# Minibinder design against a winged-helix domain of SelB

A cysteine, the only one in the chain, sits where a loop runs into a helix at this binding site. The target is the elongation factor SelB fourth winged-helix domain-containing protein from Clostridia, and the binder was a 92-residue miniprotein. All structures and outcomes here were computed, and none was checked by experiment.

Target sequence: MLKTRILEKNCYEEAKKLIYDYIKKNGSITAAQWRDLLNTSRKYAVALLENFDSIKLTKRIDDKRVLQD

Starting binder: SDKLIMVIAKSPKSAEELAELLAKAFPDFEVVSMPTEEDEPVDFKGGKTGVYAGSKASAEEMIEAIKKSKKNVFFFLNEEKEKELLKALKAR

The two are predicted to dock like this:
């Protein structure tokens, strides 16, 4: 029963800010880094990355994401 | 299950109830909910992920999107759409 896997301070807007700030500082993020940053399963982390790609916040390049500006 | 429905909604209680009903209706999917502070959900169209904007889709369209989806499904719902989808799921 994993209804709120992205938890606590992890509303959708906070997740968007978190990934934006990370990529802004580090240049890119991998799915593994994102999973660890969220402290969640890979399935949730990847699903959220797919959402961020679809809203054009991020862009997948090979095995990592960069900001889609 | 390899597929996930993510319900992004303003009301955590309604989102939790929706997740329970969706999981019952579509046992192939793992269902999760996430709160949002946005008053107007982002309006975007599906791509490779099957993404939907809740405010412009009917409950019937959302249900059809789940049935057809080979990938994860995302709903961004306002309160009206939460109620509409709840009603449609309970009618099944």
């Amino acid at each position: 029963m994993l209804k709120t896997r992205i938890l606590e301070k992890n509303c959708y807007e906070e997740a968007k800010k978190l990934i934006y700030d990370y990529i802004k500082k580090n240049g890119s993020i991998t799915a593994a880094q994102w999973r660890d940053l969220l402290n969640t399963s890979r399935k949730y982390a990847v699903a959220l990355l797919e959402n961020f790609d679809s809203i054009k916040l991020t862009k997948r390049i090979d095995d990592k994401r960069v900001l889609q500006d | 299950s390899d597929k996930l429905i993510m319900v992004i909604a303003k009301s955590p209680k309604s989102a939790e109830e929706l997740a329970e009903l969706l999981a019952k209706a579509f046992p192939d999917f793992e269902v999760v909910s996430m709160p949002t502070e946005e008053d107007e959900p982002v309006d975007f169209k599906g791509g490779k992920t099957g993404v939907y904007a809740g405010s412009k889709a009917s409950a019937e369209e959302m249900i059809e999107a789940i049935k057809k989806s080979k990938k994860n499904v995302f709903f961004f719902l306002n309160e009206e759409k939460e109620k509409e989808l709840l009603k449609a799921l309970k009618a099944r």

The starting binder could not be placed reliably on the target. Each mutant was made from and compared with the parent sequence, meaning the best design up to that point. Mutations always refer to the binder.

## 1. V32A and F74Y

V32A with F74Y left computed binding about the same. Neither the parent sequence nor this mutant, altered in strands 2 and 4, had a dependable pose, so there were no contacts to interpret. The pair was dropped.

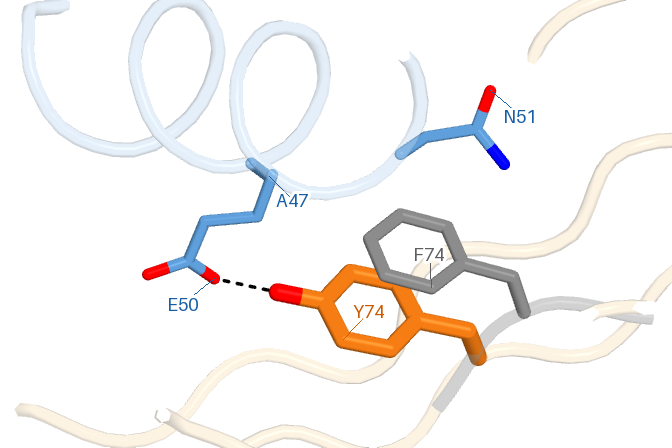
F74Y near target Ala47, Glu50 and Asn51, with the old side chain in gray, the new one in orange and the target's residues in blue. The close-ups each come from a single predicted structure, whose polar contacts are dashed; the text goes by what most predictions agree on, which may be fewer bonds.

## 2. P35L

P35L raised computed binding and was kept. The binder now had a defined pose, with Leu35 in strand 2 hydrogen-bonded, backbone to backbone, to target Tyr12. Proline restricts the backbone and often distorts strands, so leucine may have let this one settle against the target.

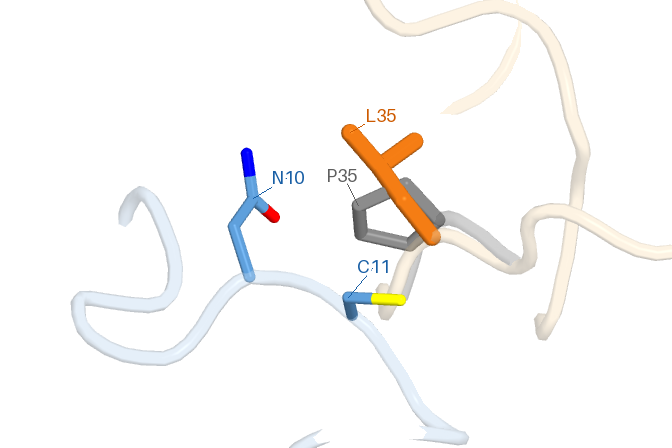
P35L beside target Asn10 and Cys11.

## 3. E38D

With E38D, the model found binding about equally likely. Binder Glu38, in a loop, had rested against target Glu13 despite their matching charges. The shorter aspartate lost that packing but kept a negative charge close by, so any repulsion probably remained. Glu38 stayed.

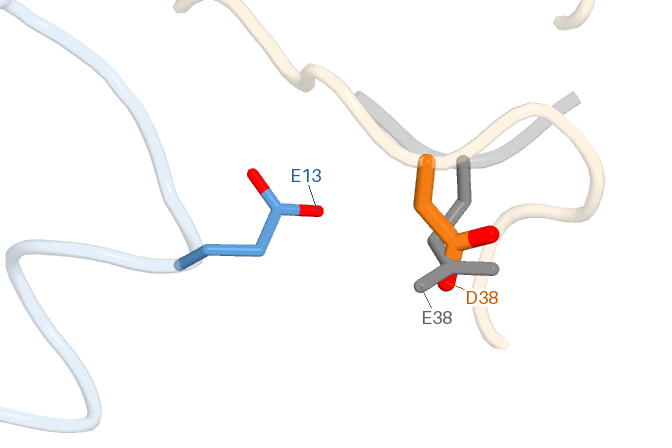
E38D beside target Glu13.

## 4. K3R

K3R made no real difference to computed binding and was not kept. Binder Lys3 had only grazed target Lys43, and arginine found no lasting partner. Binder Glu30 stopped packing against that lysine, at no evident cost.

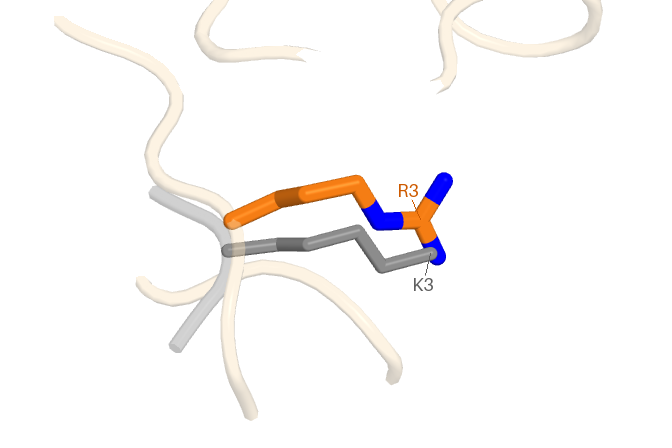
K3R, with no target residue near enough to be drawn.

## 5. L4V and V32A

Computed binding went up with L4V and V32A, and both entered the parent sequence. In strand 1, Val4 kept leucine's contacts with target Lys43 and Ala47 and added Tyr44. In strand 2, Ala32 still lay against target Tyr44 and also met Ile6.

Binder Glu30 and the Val31 backbone engaged target Tyr44 as well, while binder Met6 lost target Leu48. Smaller side chains may have let the sheet sit closer around the tyrosine, though neither mutation was tested alone.

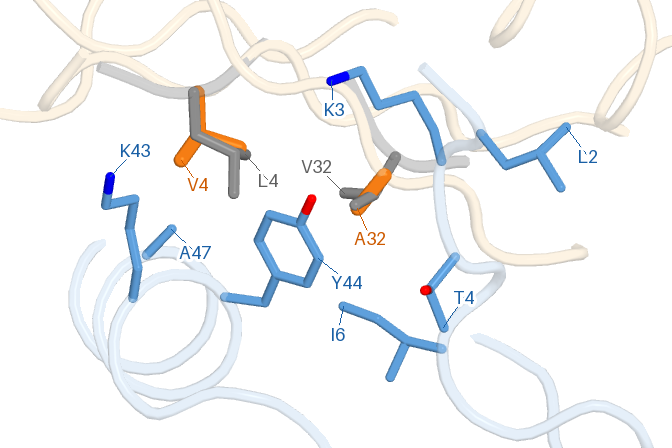
L4V and V32A among target residues including Ile6, Lys43, Tyr44 and Ala47.

## 6. S33Y

The S33Y mutant was less likely to bind, by the model, and was discarded. Tyr33 kept serine's backbone hydrogen bond with target Ile6, added one with Thr4 and leaned on Arg5. Farther along, binder Glu37 left target Cys11, while binder Glu38 engaged target Glu13 and Lys16. The bulky ring may have shifted the strand and its following loop, but the contacts gave no clear cause.

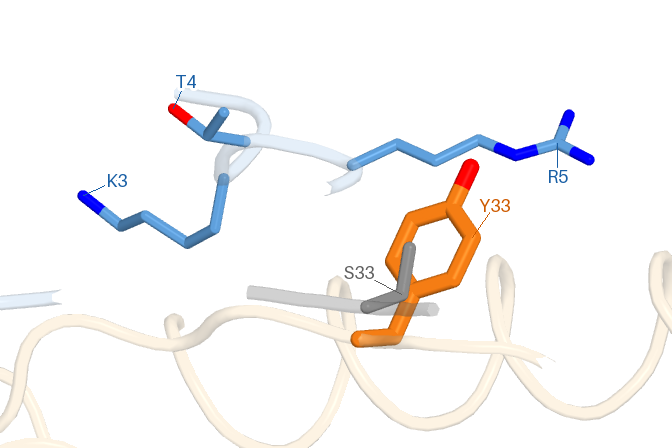
S33Y next to target Lys3, Thr4 and Arg5.

## 7. E37P

E37P lowered computed binding, so the glutamate stayed. In its loop, binder Glu37 had packed against target Cys11 and made a backbone hydrogen bond to Glu13, while lying near the negative charges of Glu13 and Glu14. Proline merely rested against Glu13. Losing the hydrogen bond and the cysteine contact apparently outweighed any relief from repulsion.

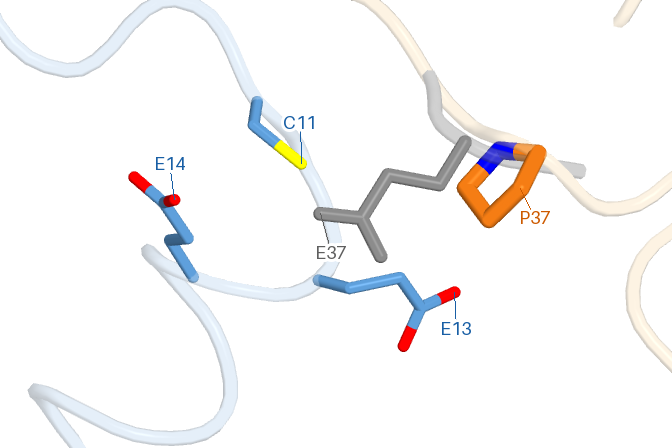
E37P with target Cys11, Glu13 and Glu14.

## 8. A23M

Computed binding fell with A23M, which was rejected. Binder Ala23, in helix 1, had sat against target Lys3, whereas methionine held no stable contact. The longer side chain may have been too large for that close approach.

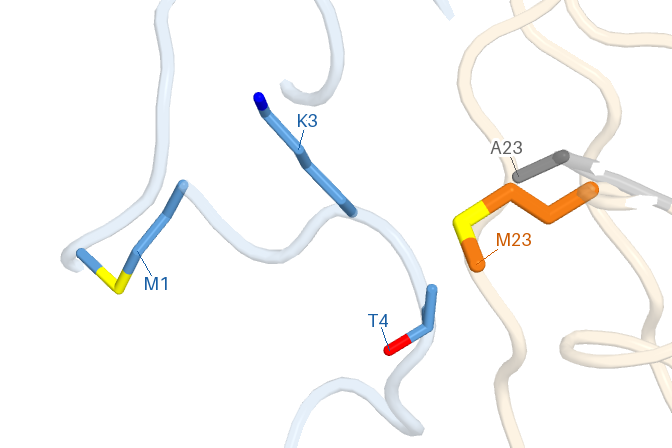
A23M near target Met1, Lys3 and Thr4.

## 9. E38S and F74Y

E38S with F74Y made binding more likely, by the model, and both were carried forward. Ser38 only brushed target Glu13, removing a clash of like charges, and binder Glu37 also moved clear of that charge. Tyr74 kept phenylalanine's packing on target Ala47 and Asn51 and added a hydrogen bond to the Ala47 backbone. Binder Met6 regained target Leu48. Either mutation could have contributed.

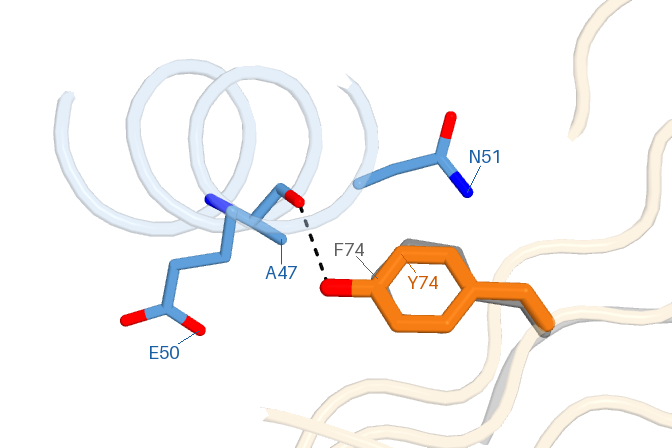
F74Y against target Ala47, Glu50 and Asn51.

## 10. E30S

E30S increased computed binding and joined the parent sequence. Binder Glu30 had packed on target Lys43 and Tyr44 and formed a salt bridge with the lysine. Serine hydrogen-bonded to Lys43 instead and stayed against Tyr44.

Elsewhere, binder Ala32 renewed its contact with target Ile6, the binder Ser33 backbone paired with target Thr4, and binder Phe44 reached target Ile55. The small, neutral residue may have allowed a closer overall fit that was worth more than an exposed salt bridge.

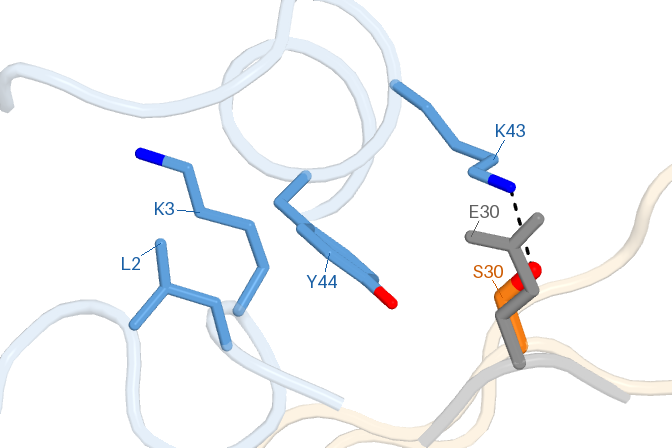
E30S with target Leu2, Lys3, Lys43 and Tyr44.

## 11. Y74F

The reversion Y74F sent computed binding down, and tyrosine was retained. Phenylalanine still covered target Ala47 and Asn51 but could not bond to the Ala47 backbone. Binder Met6, Leu35 and Tyr52 lost contacts with target Leu48, Cys11 and Ser54, respectively. Since only the hydroxyl was removed, it appeared to help when a ring occupied this position.

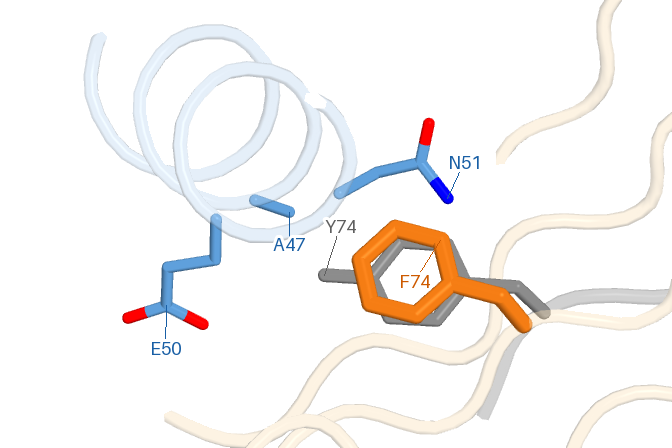
Y74F against target Ala47, Glu50 and Asn51.

## 12. S38P and T49P

Together, S38P and T49P reduced computed binding, and neither was kept. Pro38 pressed more closely on target Glu13 than serine had, while Pro49, like threonine, hardly reached target Glu50 and Ser54. The contacts with target Thr4, Ile6 and Ile55 gained with E30S disappeared. Stiffer loops may have disturbed the fit, but the effect could not be assigned to either proline.

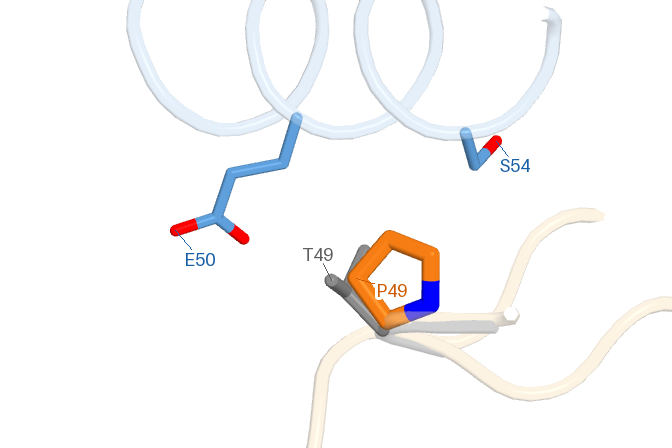
T49P near target Glu50 and Ser54.

## 13. L35F

Computed binding dropped sharply with L35F, so leucine stayed. Phe35 kept the packing on target Cys11 and the backbone bond with Tyr12, and it added both kinds of contact with Asn10, which binder Met34 also touched. However, binder Val31, Ala32 and Ser33 lost their respective holds on target Tyr44, Ile6 and Thr4. Accommodating the ring at one end of strand 2 probably pulled the other end out of place.

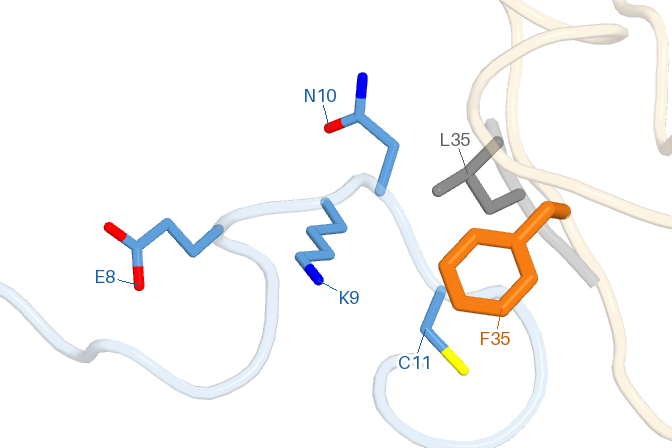
L35F beside target Glu8, Lys9, Asn10 and Cys11.

## 14. S30D and L35P

By the model, S30D with L35P was less likely to bind, and the pair was set aside. Asp30 restored a salt bridge with target Lys43 and packed on Lys43 and Tyr44. Pro35 kept leucine's contacts with target Cys11 and Tyr12, showing that the backbone bond could form even with proline.

Strand pairing shifted: binder Val31 bonded to target Lys3 and Arg5, while binder Ala32 and Ser33 let go of target Ile6 and Thr4. An acid at position 30 may again have been unhelpful, although the proline could have shared responsibility.

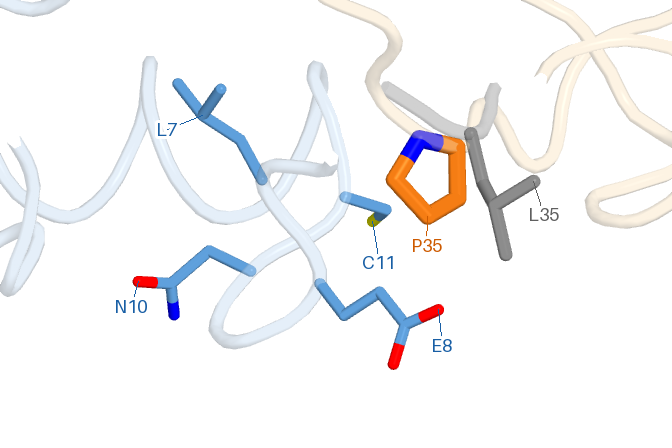
L35P beside target Leu7, Glu8, Asn10 and Cys11.

## 15. P12E

P12E left computed binding essentially unchanged and was not adopted. Neither residue at this helix 1 position kept in touch with the target. Binder Ser33 and Leu35 lost contacts with target Thr4 and Cys11 without an apparent penalty.

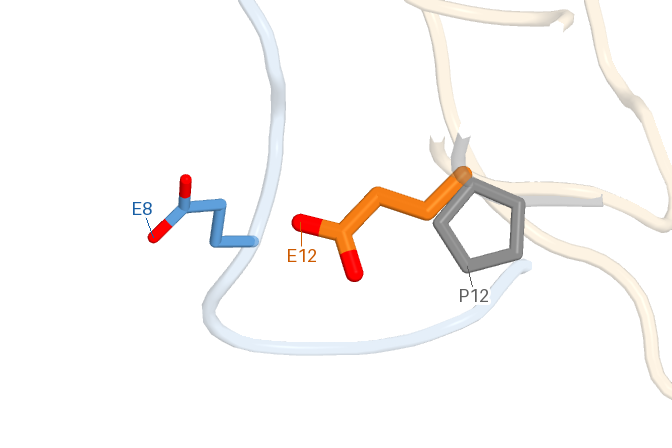
P12E near target Glu8.

## 16. Y74S

The Y74S mutant was about as likely to bind as the parent sequence, by the model, and did not replace it. Serine gave up the ring's packing and the bond to target Ala47, and hydrogen-bonded to Asn51 instead. Binder Val42, Val51 and Asn72 gained contacts with target Ile55, Ser54 and Ala47, respectively. A small residue may have let these neighbors close in, offsetting losses at target Leu7, Cys11 and Ser54.

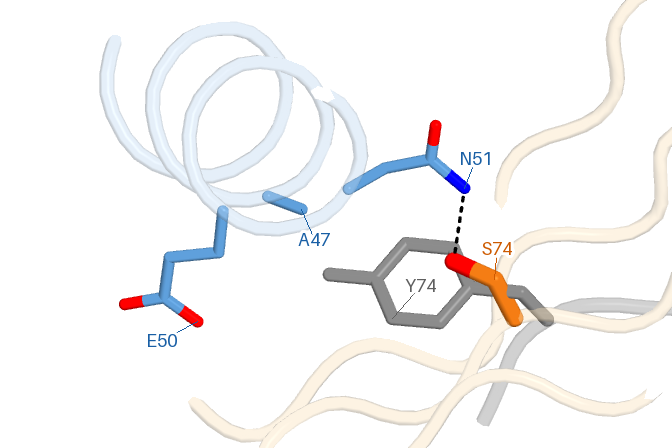
Y74S with target Ala47, Glu50 and Asn51.

## 17. Y74Q

Y74Q brought computed binding down and was rejected. Glutamine bonded to and packed on target Asn51 but abandoned Ala47. Binder Val31, Leu35 and Tyr52 lost contacts with target Tyr44, Cys11 and Ser54. Glutamine seemed to offer neither tyrosine's fit nor the room for compensating contacts that serine left.

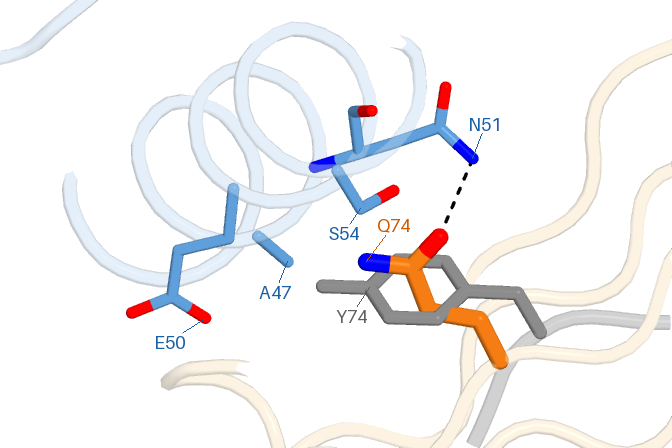
Y74Q with target Ala47, Glu50, Asn51 and Ser54.

## 18. L35P and E37K

Computed binding held level with L35P and E37K, and the parent sequence stood. Both positions kept their packing on target Cys11 and their backbone bonds, to Tyr12 and Glu13 respectively. Lys37 turned the repulsion with target Glu14 into a salt bridge. Strand pairing shifted as in mutant 14, and binder Val31 lost its bond to target Tyr44. A favorable charge may have balanced a cost from proline, but this pair could not separate the effects.

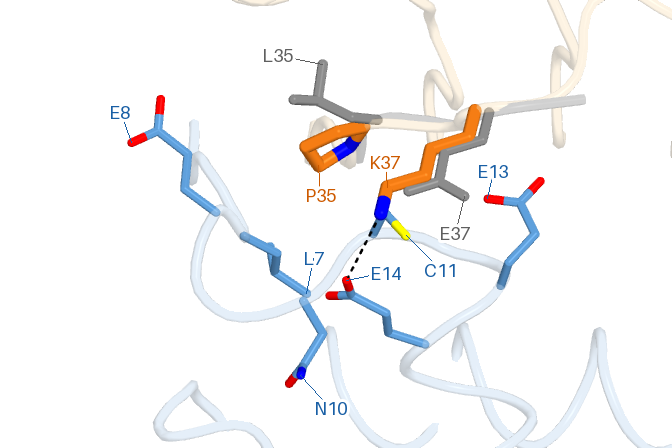
L35P and E37K with target residues including Asn10, Cys11, Glu13 and Glu14.

## The best design

Mutant 10 was the best overall, carrying L4V, E30S, V32A, P35L, E38S and F74Y. Its computed binding was far above that of the starting binder, and its interface was predicted with confidence.

Final binder: SDKVIMVIAKSPKSAEELAELLAKAFPDFSVASMLTESDEPVDFKGGKTGVYAGSKASAEEMIEAIKKSKKNVYFFLNEEKEKELLKALKAR

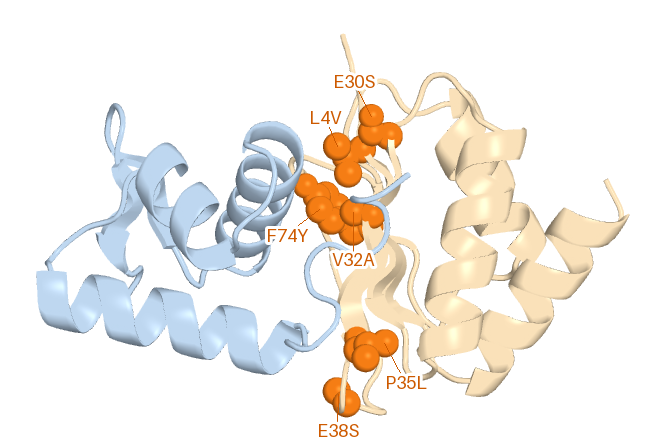
The final complex, with the target in pale blue, the binder in pale orange and side chains that differ from the start as orange spheres.

## What the predictions favored

The predictions favored a binder strand running along the target's N-terminal loop, with backbone bonds from binder Ser33 to target Thr4 and from binder Leu35 to target Tyr12. Leucine suited position 35, beside target Cys11, and the backbone of binder residue 37 secured target Glu13. Compact side chains at binder positions 4, 30 and 32 fitted around target Tyr44, with serine preferred to glutamate beside target Lys43.

Hydrophobic binder residues Met6, Ile8, Met34 and Phe76 together covered target Leu7, Tyr12, Ala47 and Leu48, though these positions were never varied. At binder position 74, facing target Ala47 and Asn51, tyrosine and serine both did well, while phenylalanine and glutamine fell short. Neutral serine at binder position 38 plausibly suited the acidic target Glu13, but it was never tested alone.

The model disfavored aromatic rings at binder positions 33 and 35, methionine at 23, and proline at 37 or at 38 and 49 together. A new local contact or salt bridge did not reliably raise computed binding when the rest of strand 2 shifted with it.